Engineer: The target is a DUF1428 family protein from Aquibacillus, possibly a single domain of it: MYTNLYFYLVSSETIDEFMELRHQISDIMLAYGTLEDRVYTTVTEKDSDLHKRFFTILNAEPDEQIILRQTVYRNFSHYVEICEQTKEDDTMKTLTNSVNQLVHGTKMVSASFLCE

The starting binder is a nanobody, numbered sequentially along its chain: DVQLVESGGGLVQPGGSLRLSCAASGRTDRINAMGWFRQAPGKAREFVVAISVNGITYDAVSLEGRFTISRDNAKNTVYLQINSLRPEDTAVYYCASSLIFDLLAMEHGVAIDYWGQGTLVTVSS

Structure prediction before any mutation:
Amino acid sequence: MYTNLYFYLVSSETIDEFMELRHQISDIMLAYGTLEDRVYTTVTEKDSDLHKRFFTILNAEPDEQIILRQTVYRNFSHYVEICEQTKEDDTMKTLTNSVNQLVHGTKMVSASFLCE
Amino acid sequence: DVQLVESGGGLVQPGGSLRLSCAASGRTDRINAMGWFRQAPGKAREFVVAISVNGITYDAVSLEGRFTISRDNAKNTVYLQINSLRPEDTAVYYCASSLIFDLLAMEHGVAIDYWGQGTLVTVSS
């Protein structure tokens, strides 16, 4: 399975709108055949040094939250196919533009992973 | 609906610099990212650098920061500044634009909506 992970740094002020737009984007990706598209928030950890280190490594500001998006495809060719199909979807174009305008200087890191 | 026209390619010596331009025309209001790719003879097209509608730039780590993208919003034009040119930088350079912004897809040249015709950069002693 071909898996992409995206970590977004989103201000607390905008996080609710960001999550709403991301959920709508995820629904469209699933409708096109993505095997999984899920968005996660961080769990509140009062005394976790590892959690604090995670925020430090990603250069999160005090008012920022870390959002994880996970997408899963059968393989790289499936990933390419879904990307090529969704780029022609007018709703996807509108939602993507709205997300990009919502997040100043998109603070994001990402990588692709294989199962096994 | 969108046309991309590159210019500024040419012959340069190693260690030199070049500035490439890409003018976008047509329905440019929905473009979320523009960028540059290059293709050396006999090789796959590879990602060089991109700039988002919000002005955030991303470049290929292997290019060691020698490639800088900038944008003139008034002219719908992006520029590629290439510094410390090396013979391995010899390639056709393509401008690209995308209506979605997904850095992983863009790095693979996937989900690109429009491509320019390319401009040749030759680096030789």

Where does it sit?

Analyst: Across target helices and neighboring strands. Binder CDR3 supplies most contacts, reaching helical residues such as the target's F76, V80 and K87 and strand residues N4, Y6 and S110. CDR1 and CDR2 meet the target around N100. All structures and outcomes here are computed predictions, with nothing measured.

Engineer: Binder V110 in CDR3 packs against target V80 and E84. Predict the effect of V110A on complex formation.

Analyst: It is predicted to be disfavored. No reliable pose emerges, probably because alanine is too short to cover that helical surface. The starting design remains the incumbent.

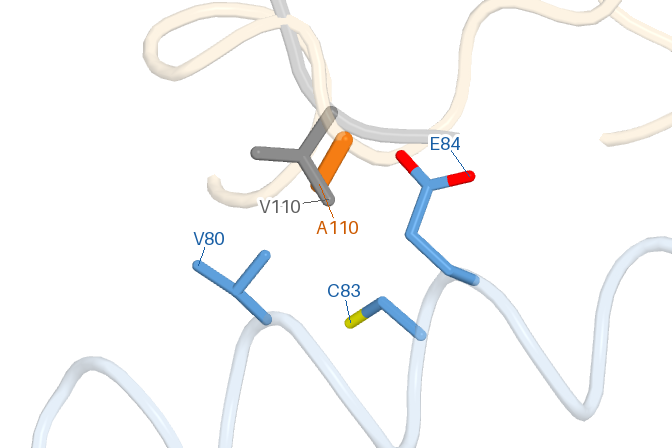
V110A laid onto the earlier pose near target V80, C83 and E84, with the old side chain gray, the new one orange and target residues blue. The close-ups each come from a single predicted structure, whose polar contacts are dashed; the text follows the consensus of the predictions, so the two can differ.

Engineer: Binder N54 in CDR2 hydrogen-bonds to the target backbone at N100 and V103. Is N54S predicted to bind more strongly?

Analyst: No, it appears comparable. Serine makes a backbone-to-backbone hydrogen bond with target G105 instead, which may compensate. N54 stays.

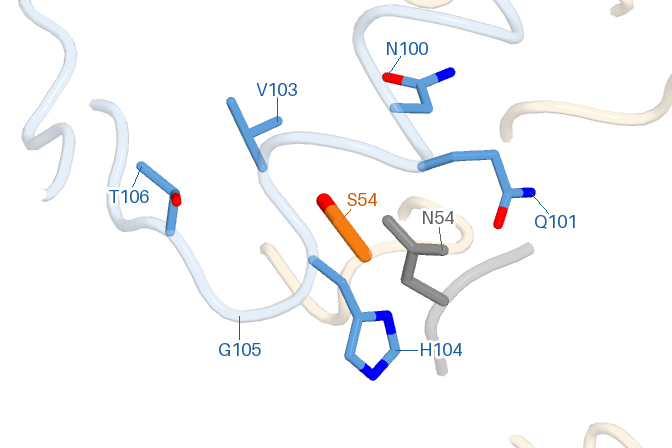
N54S beside target N100, V103 and G105.

Engineer: Binder I100 in CDR3 rests against target K87. Is predicted binding worse or better with I100E?

Analyst: Worse, with no dependable pose, so I100 stays. Glutamate might seem a natural partner for lysine, but lysine also has a long hydrocarbon stem, and this position may need nonpolar packing more than charge.

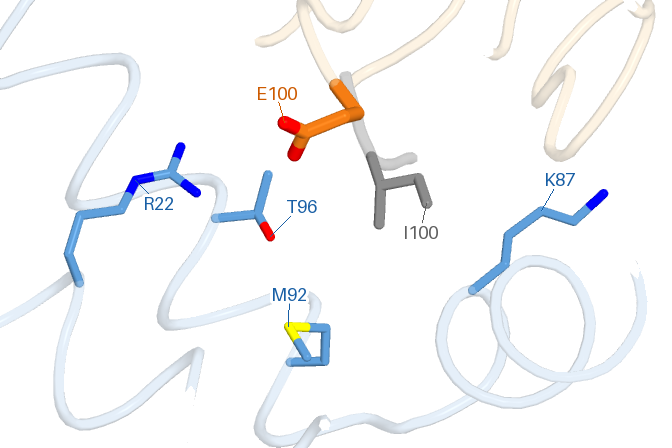
I100E with target K87, M92 and T96.

Engineer: Binder R30 in CDR1 grazes target D90, K93 and T94, while D102 in CDR3 hydrogen-bonds to target Y6. What does R30D/D102V do to complex formation?

Analyst: It is predicted to be disfavored, and the pose becomes uncertain. Valine cannot keep the side-chain hydrogen bond, and the new aspartate could repel target D90. Either might be responsible, and neither is kept.

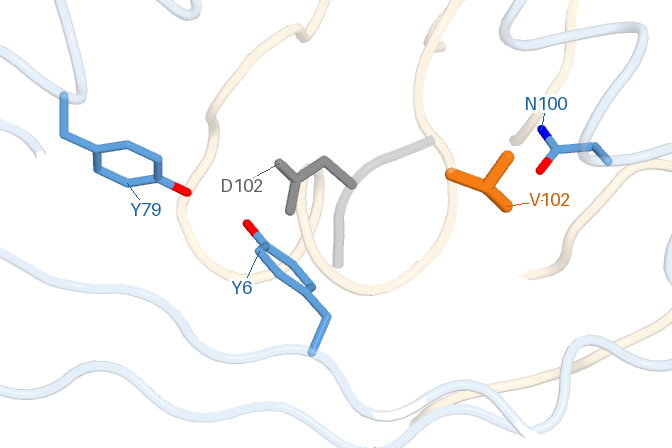
D102V laid onto the earlier pose near target Y6, Y79 and N100.

Engineer: Binder Y58 in CDR2 has no consistent target contact. Is Y58R predicted to bind more strongly?

Analyst: Yes, it appears to, and it becomes the incumbent. Arginine hydrogen-bonds to both the backbone and side chain of target S110, so its reach and donor groups probably add an anchor on the strand.

Other contacts shift too. Binder D29 gains a backbone hydrogen bond to target K93, F101 gains packing on T96, and I100 moves from K87 to C83. Binder N32 loses its bond to target N100, and N54 its bond to V103.

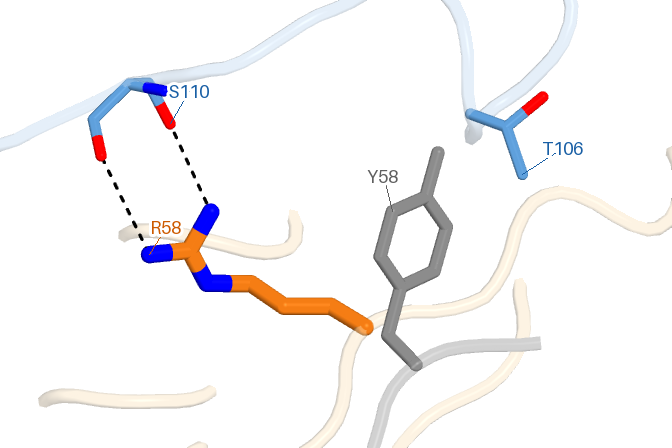
Y58R with target T106 and S110.

Engineer: In CDR3, binder F101 now lies against target M92, K93 and T96, and V110 against F76, V80 and C83. Is predicted binding worse or better with F101W/V110I?

Analyst: Better, and both mutations carry forward. Tryptophan packs against target T96, while isoleucine keeps valine's partners and adds Y79. Larger nonpolar side chains may fill these helical surfaces more fully, though their contributions cannot be separated.

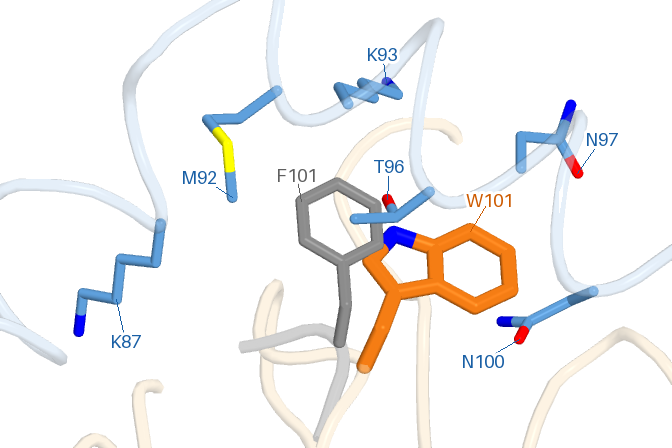
F101W among target M92, K93, T96 and N100.

Engineer: From those contacts, W101 on target T96 and I110 on F76, Y79, V80 and C83, predict complex formation for W101F/I110L.

Analyst: It is predicted to be strongly disfavored, with no trustworthy pose. The incumbent stands. Phenylalanine is tolerated in earlier designs, so suspicion falls on leucine, which branches farther from the backbone than valine or isoleucine. Losing tryptophan may contribute too.

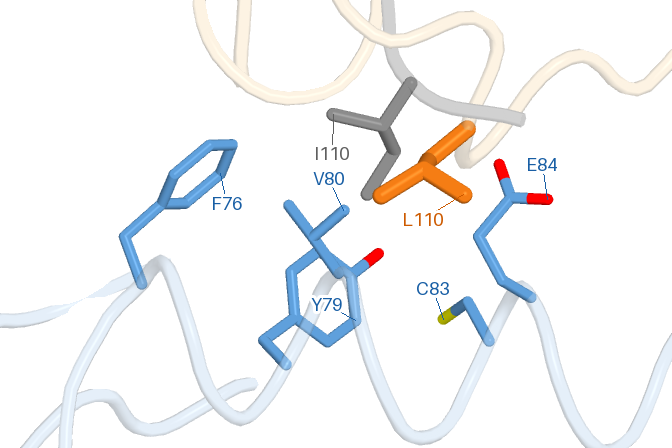
I110L against target F76, Y79, V80 and C83.

Engineer: Binder I56 in CDR2 contacts target N100, and I110 still covers that helical patch. Is I56S/I110N predicted to bind more strongly?

Analyst: No, it appears far weaker, without a settled pose, and is dropped. Both mutations replace nonpolar packing with polar groups. Asparagine seems poorly suited to the greasy patch around target F76, but serine could share the blame.

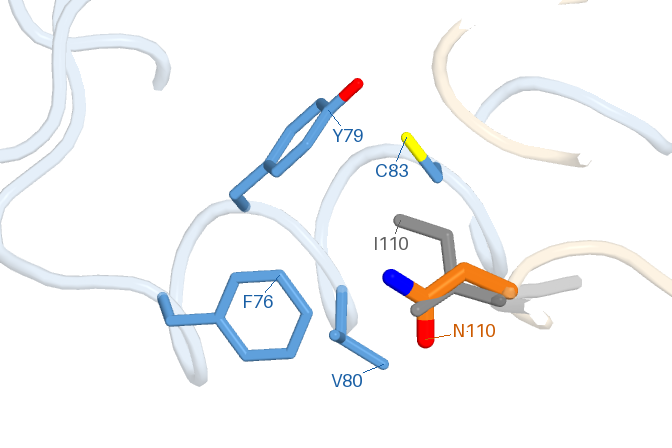
I110N laid onto the earlier pose near target F76, Y79, V80 and C83.

Engineer: Binder L104 in CDR3 sits on target strand residues N4, Y6 and A111. Is predicted binding worse or better with L104Y?

Analyst: Worse, so leucine stays. Tyrosine keeps those partners, adds packing on target S110 and hydrogen-bonds to the backbone and side chain of S112, while binder N54 loses contact with target N100. The contacts do not readily explain the decline, and extra hydrogen bonds evidently guarantee nothing.

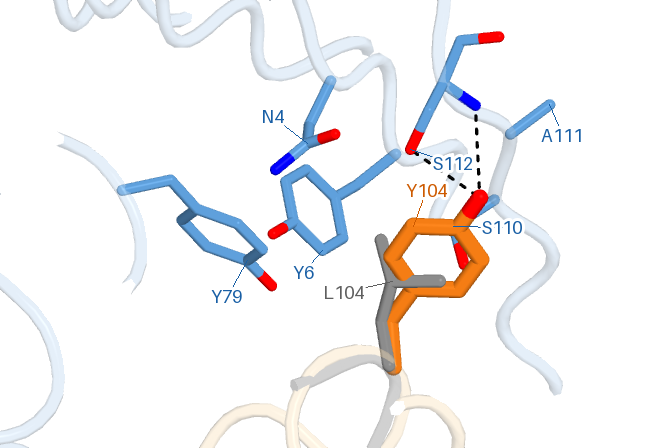
L104Y with target N4, Y6, S110, A111 and S112.

Engineer: Binder N54 packs against target N100, and D113 in CDR3 forms a salt bridge with target K87. How does N54E/D113E affect complex formation?

Analyst: It is predicted to be disfavored, and neither mutation is kept. Both contacts survive, and binder L99 gains packing on target E88. However, the longer E113 also brings its negative charge near E88. That repulsion is a plausible cost, although E54 may matter too.

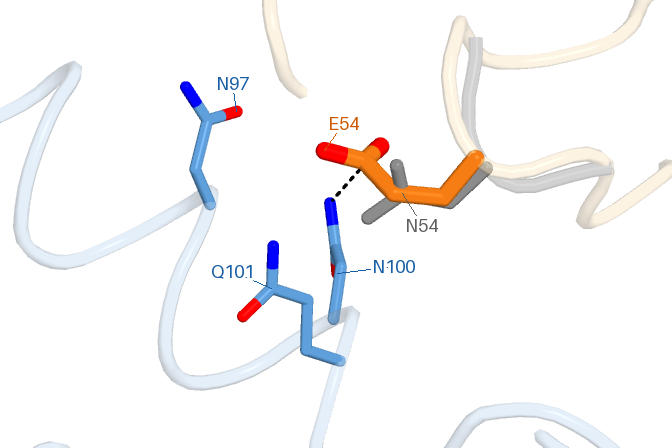
N54E beside target N97, N100 and Q101.

Engineer: Binder H108 in CDR3 hydrogen-bonds to target Y2 and S112 and packs against F76 and Y79, while D113 pairs with K87. Is H108P/D113N predicted to bind more strongly?

Analyst: No, it appears much weaker, and no convincing pose remains. Proline lacks histidine's hydrogen-bonding groups and constrains the loop, while asparagine removes the salt bridge's charge. Either loss could matter. The incumbent holds.

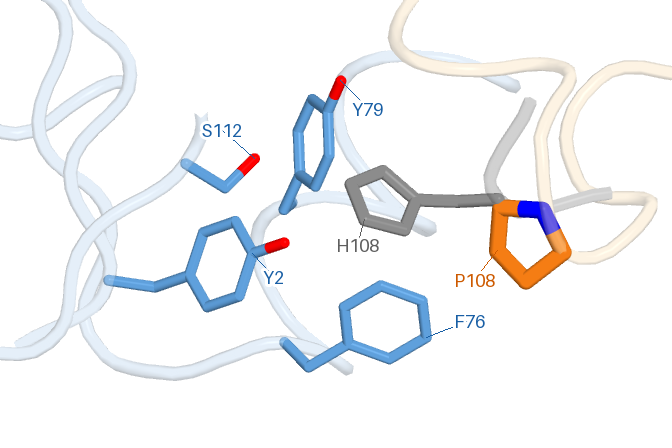
H108P laid onto the earlier pose near target Y2, F76, Y79 and S112.

Engineer: Binder D102 both hydrogen-bonds to target Y6 and packs against it. Is predicted binding worse or better with D102F?

Analyst: Far worse, with no reliable pose, so aspartate stays. This mutation stands alone and agrees with the earlier variant containing D102V. The position probably needs a small polar partner for the tyrosine.

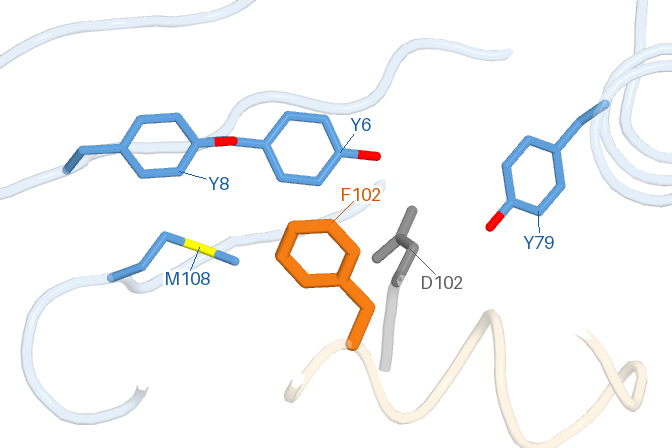
D102F with target Y6, Y8, Y79 and M108.

Engineer: Binder N54 still rests on target N100. Predict the effect of N54Y on complex formation.

Analyst: It is predicted to be about unchanged, and N54 stays. The ring spreads across target N97, N100 and Q101 without evident benefit. Since serine is also comparable, this position probably contributes little through its side chain.

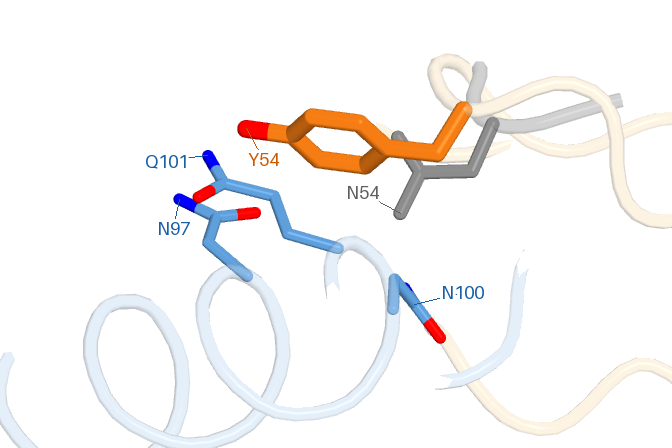
N54Y beside target N97, N100 and Q101.

Engineer: Binder H108 bonds to target Y2 and S112 and touches F76 and Y79, while I110 covers F76, Y79, V80 and C83. Is H108Q/I110V predicted to bind more strongly?

Analyst: Yes, it appears to, and it becomes the incumbent. Glutamine keeps the bonds to Y2 and S112 and the packing on Y79, and now hydrogen-bonds to Y79 as well. Valine retains F76, V80 and C83. Elsewhere, binder N54 bonds to the target backbone at N97, and D113 approaches the like-charged E84.

The flexible amide may suit these hydroxyl groups, with valine leaving it room, but neither mutation is isolated.

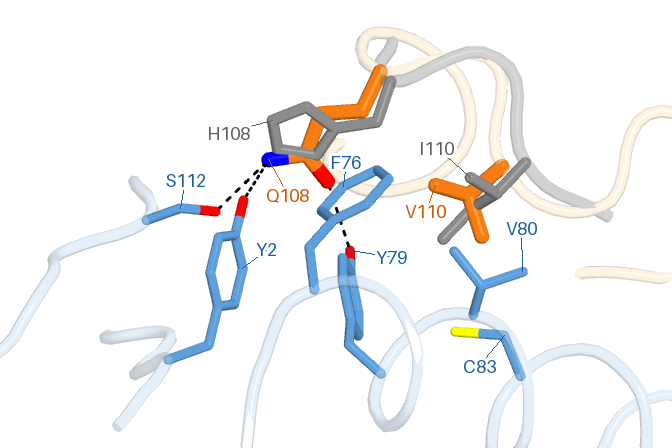
H108Q/I110V among target Y2, F76, Y79, V80, C83 and S112.

Engineer: Binder S52 in CDR2 makes no lasting contact with the target. Is predicted binding worse or better with S52T?

Analyst: Better, and it carries forward. Threonine makes no lasting contact either, so contacts do not explain the gain. Its extra methyl group might steady CDR2.

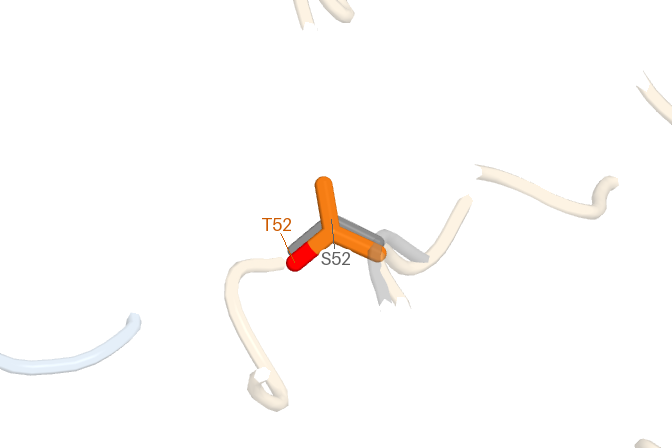
S52T, with no target residue close enough to be drawn.

Engineer: Binder A105 in CDR3 only brushes target Y79 and C83. What does A105F do to complex formation?

Analyst: It is predicted to be strongly disfavored, with no credible pose, so alanine stays. Light contact need not mean spare room, and a ring probably crowds the target helix.

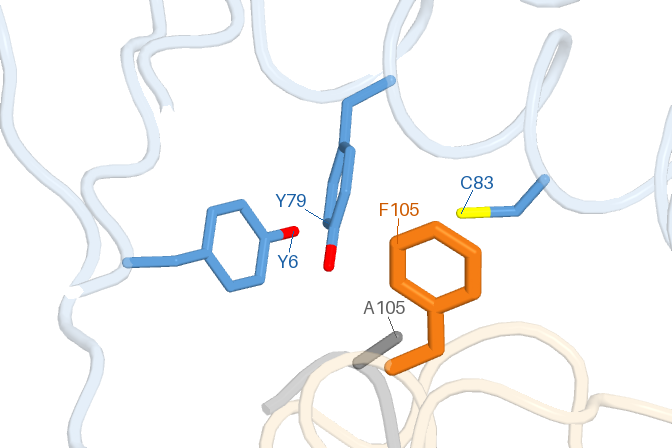
A105F with target Y6, Y79 and C83.

Engineer: Binder D29 in CDR1 makes a backbone hydrogen bond to target K93, and L104 lies on N4, Y6, S110 and A111. Is D29F/L104I predicted to bind more strongly?

Analyst: No, it appears far weaker, with the pose unresolved, and is dropped. Phenylalanine could disturb CDR1, or isoleucine's branching could fit the strands poorly. This variant cannot distinguish the two.

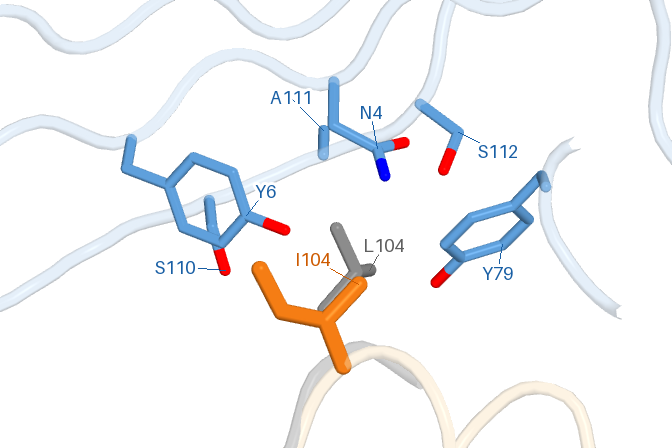
L104I laid onto the earlier pose near target N4, Y6, S110 and A111.

Engineer: Binder L99 in CDR3 packs against target K87, and A105 lightly touches Y79 and C83. Is predicted binding worse or better with L99E/A105W?

Analyst: Far worse, with no dependable pose, so the incumbent stands. Tryptophan probably repeats the crowding inferred for A105F, though glutamate may also sacrifice useful packing on the lysine.

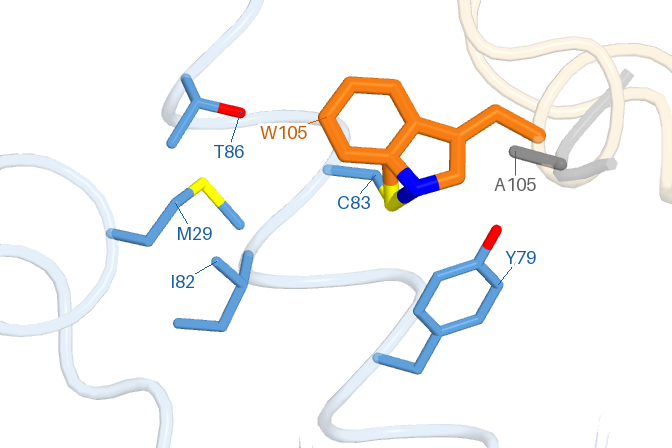
A105W with target Y79, I82, C83 and T86.

Engineer: Which design is best overall?

Analyst: The one carrying S52T/Y58R/F101W/H108Q, with position 110 back at valine: DVQLVESGGGLVQPGGSLRLSCAASGRTDRINAMGWFRQAPGKAREFVVAITVNGITRDAVSLEGRFTISRDNAKNTVYLQINSLRPEDTAVYYCASSLIWDLLAMEQGVAIDYWGQGTLVTVSS

It is predicted to bind far better than the start, with a confidently modelled interface that also includes a salt bridge from binder R30 to target E88.

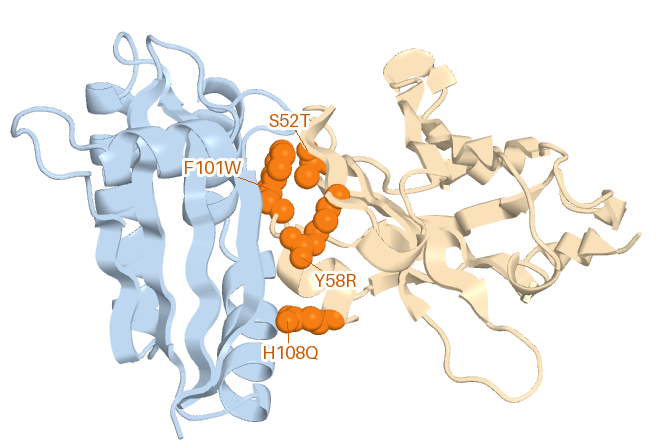
The whole final complex, with the target pale blue, the binder pale orange and side chains that differ from the start as orange spheres.

Engineer: What does this target want from a binder?

Analyst: On the helices, the predictions favor nonpolar packing: valine or isoleucine at binder 110 against target F76, V80 and C83, tryptophan at 101 along T96, N97 and N100, and aliphatic residues at 99 and 100 against K87, with D113 supplying the opposite charge.

Toward the strands, they favor leucine at binder 104 and well-placed polar groups: R58 for target S110, D102 for Y6, and Q108 for Y2, S112 and nearby Y79. Threonine is preferred at binder 52, while 54 accepts serine or tyrosine.

They argue against bulk at binder 105, tyrosine at 104, nonpolar residues at 102, glutamate at 100 and alanine at 110. Less certainly, they also discourage leucine or asparagine at 110 and a longer acid at 113, near target E88.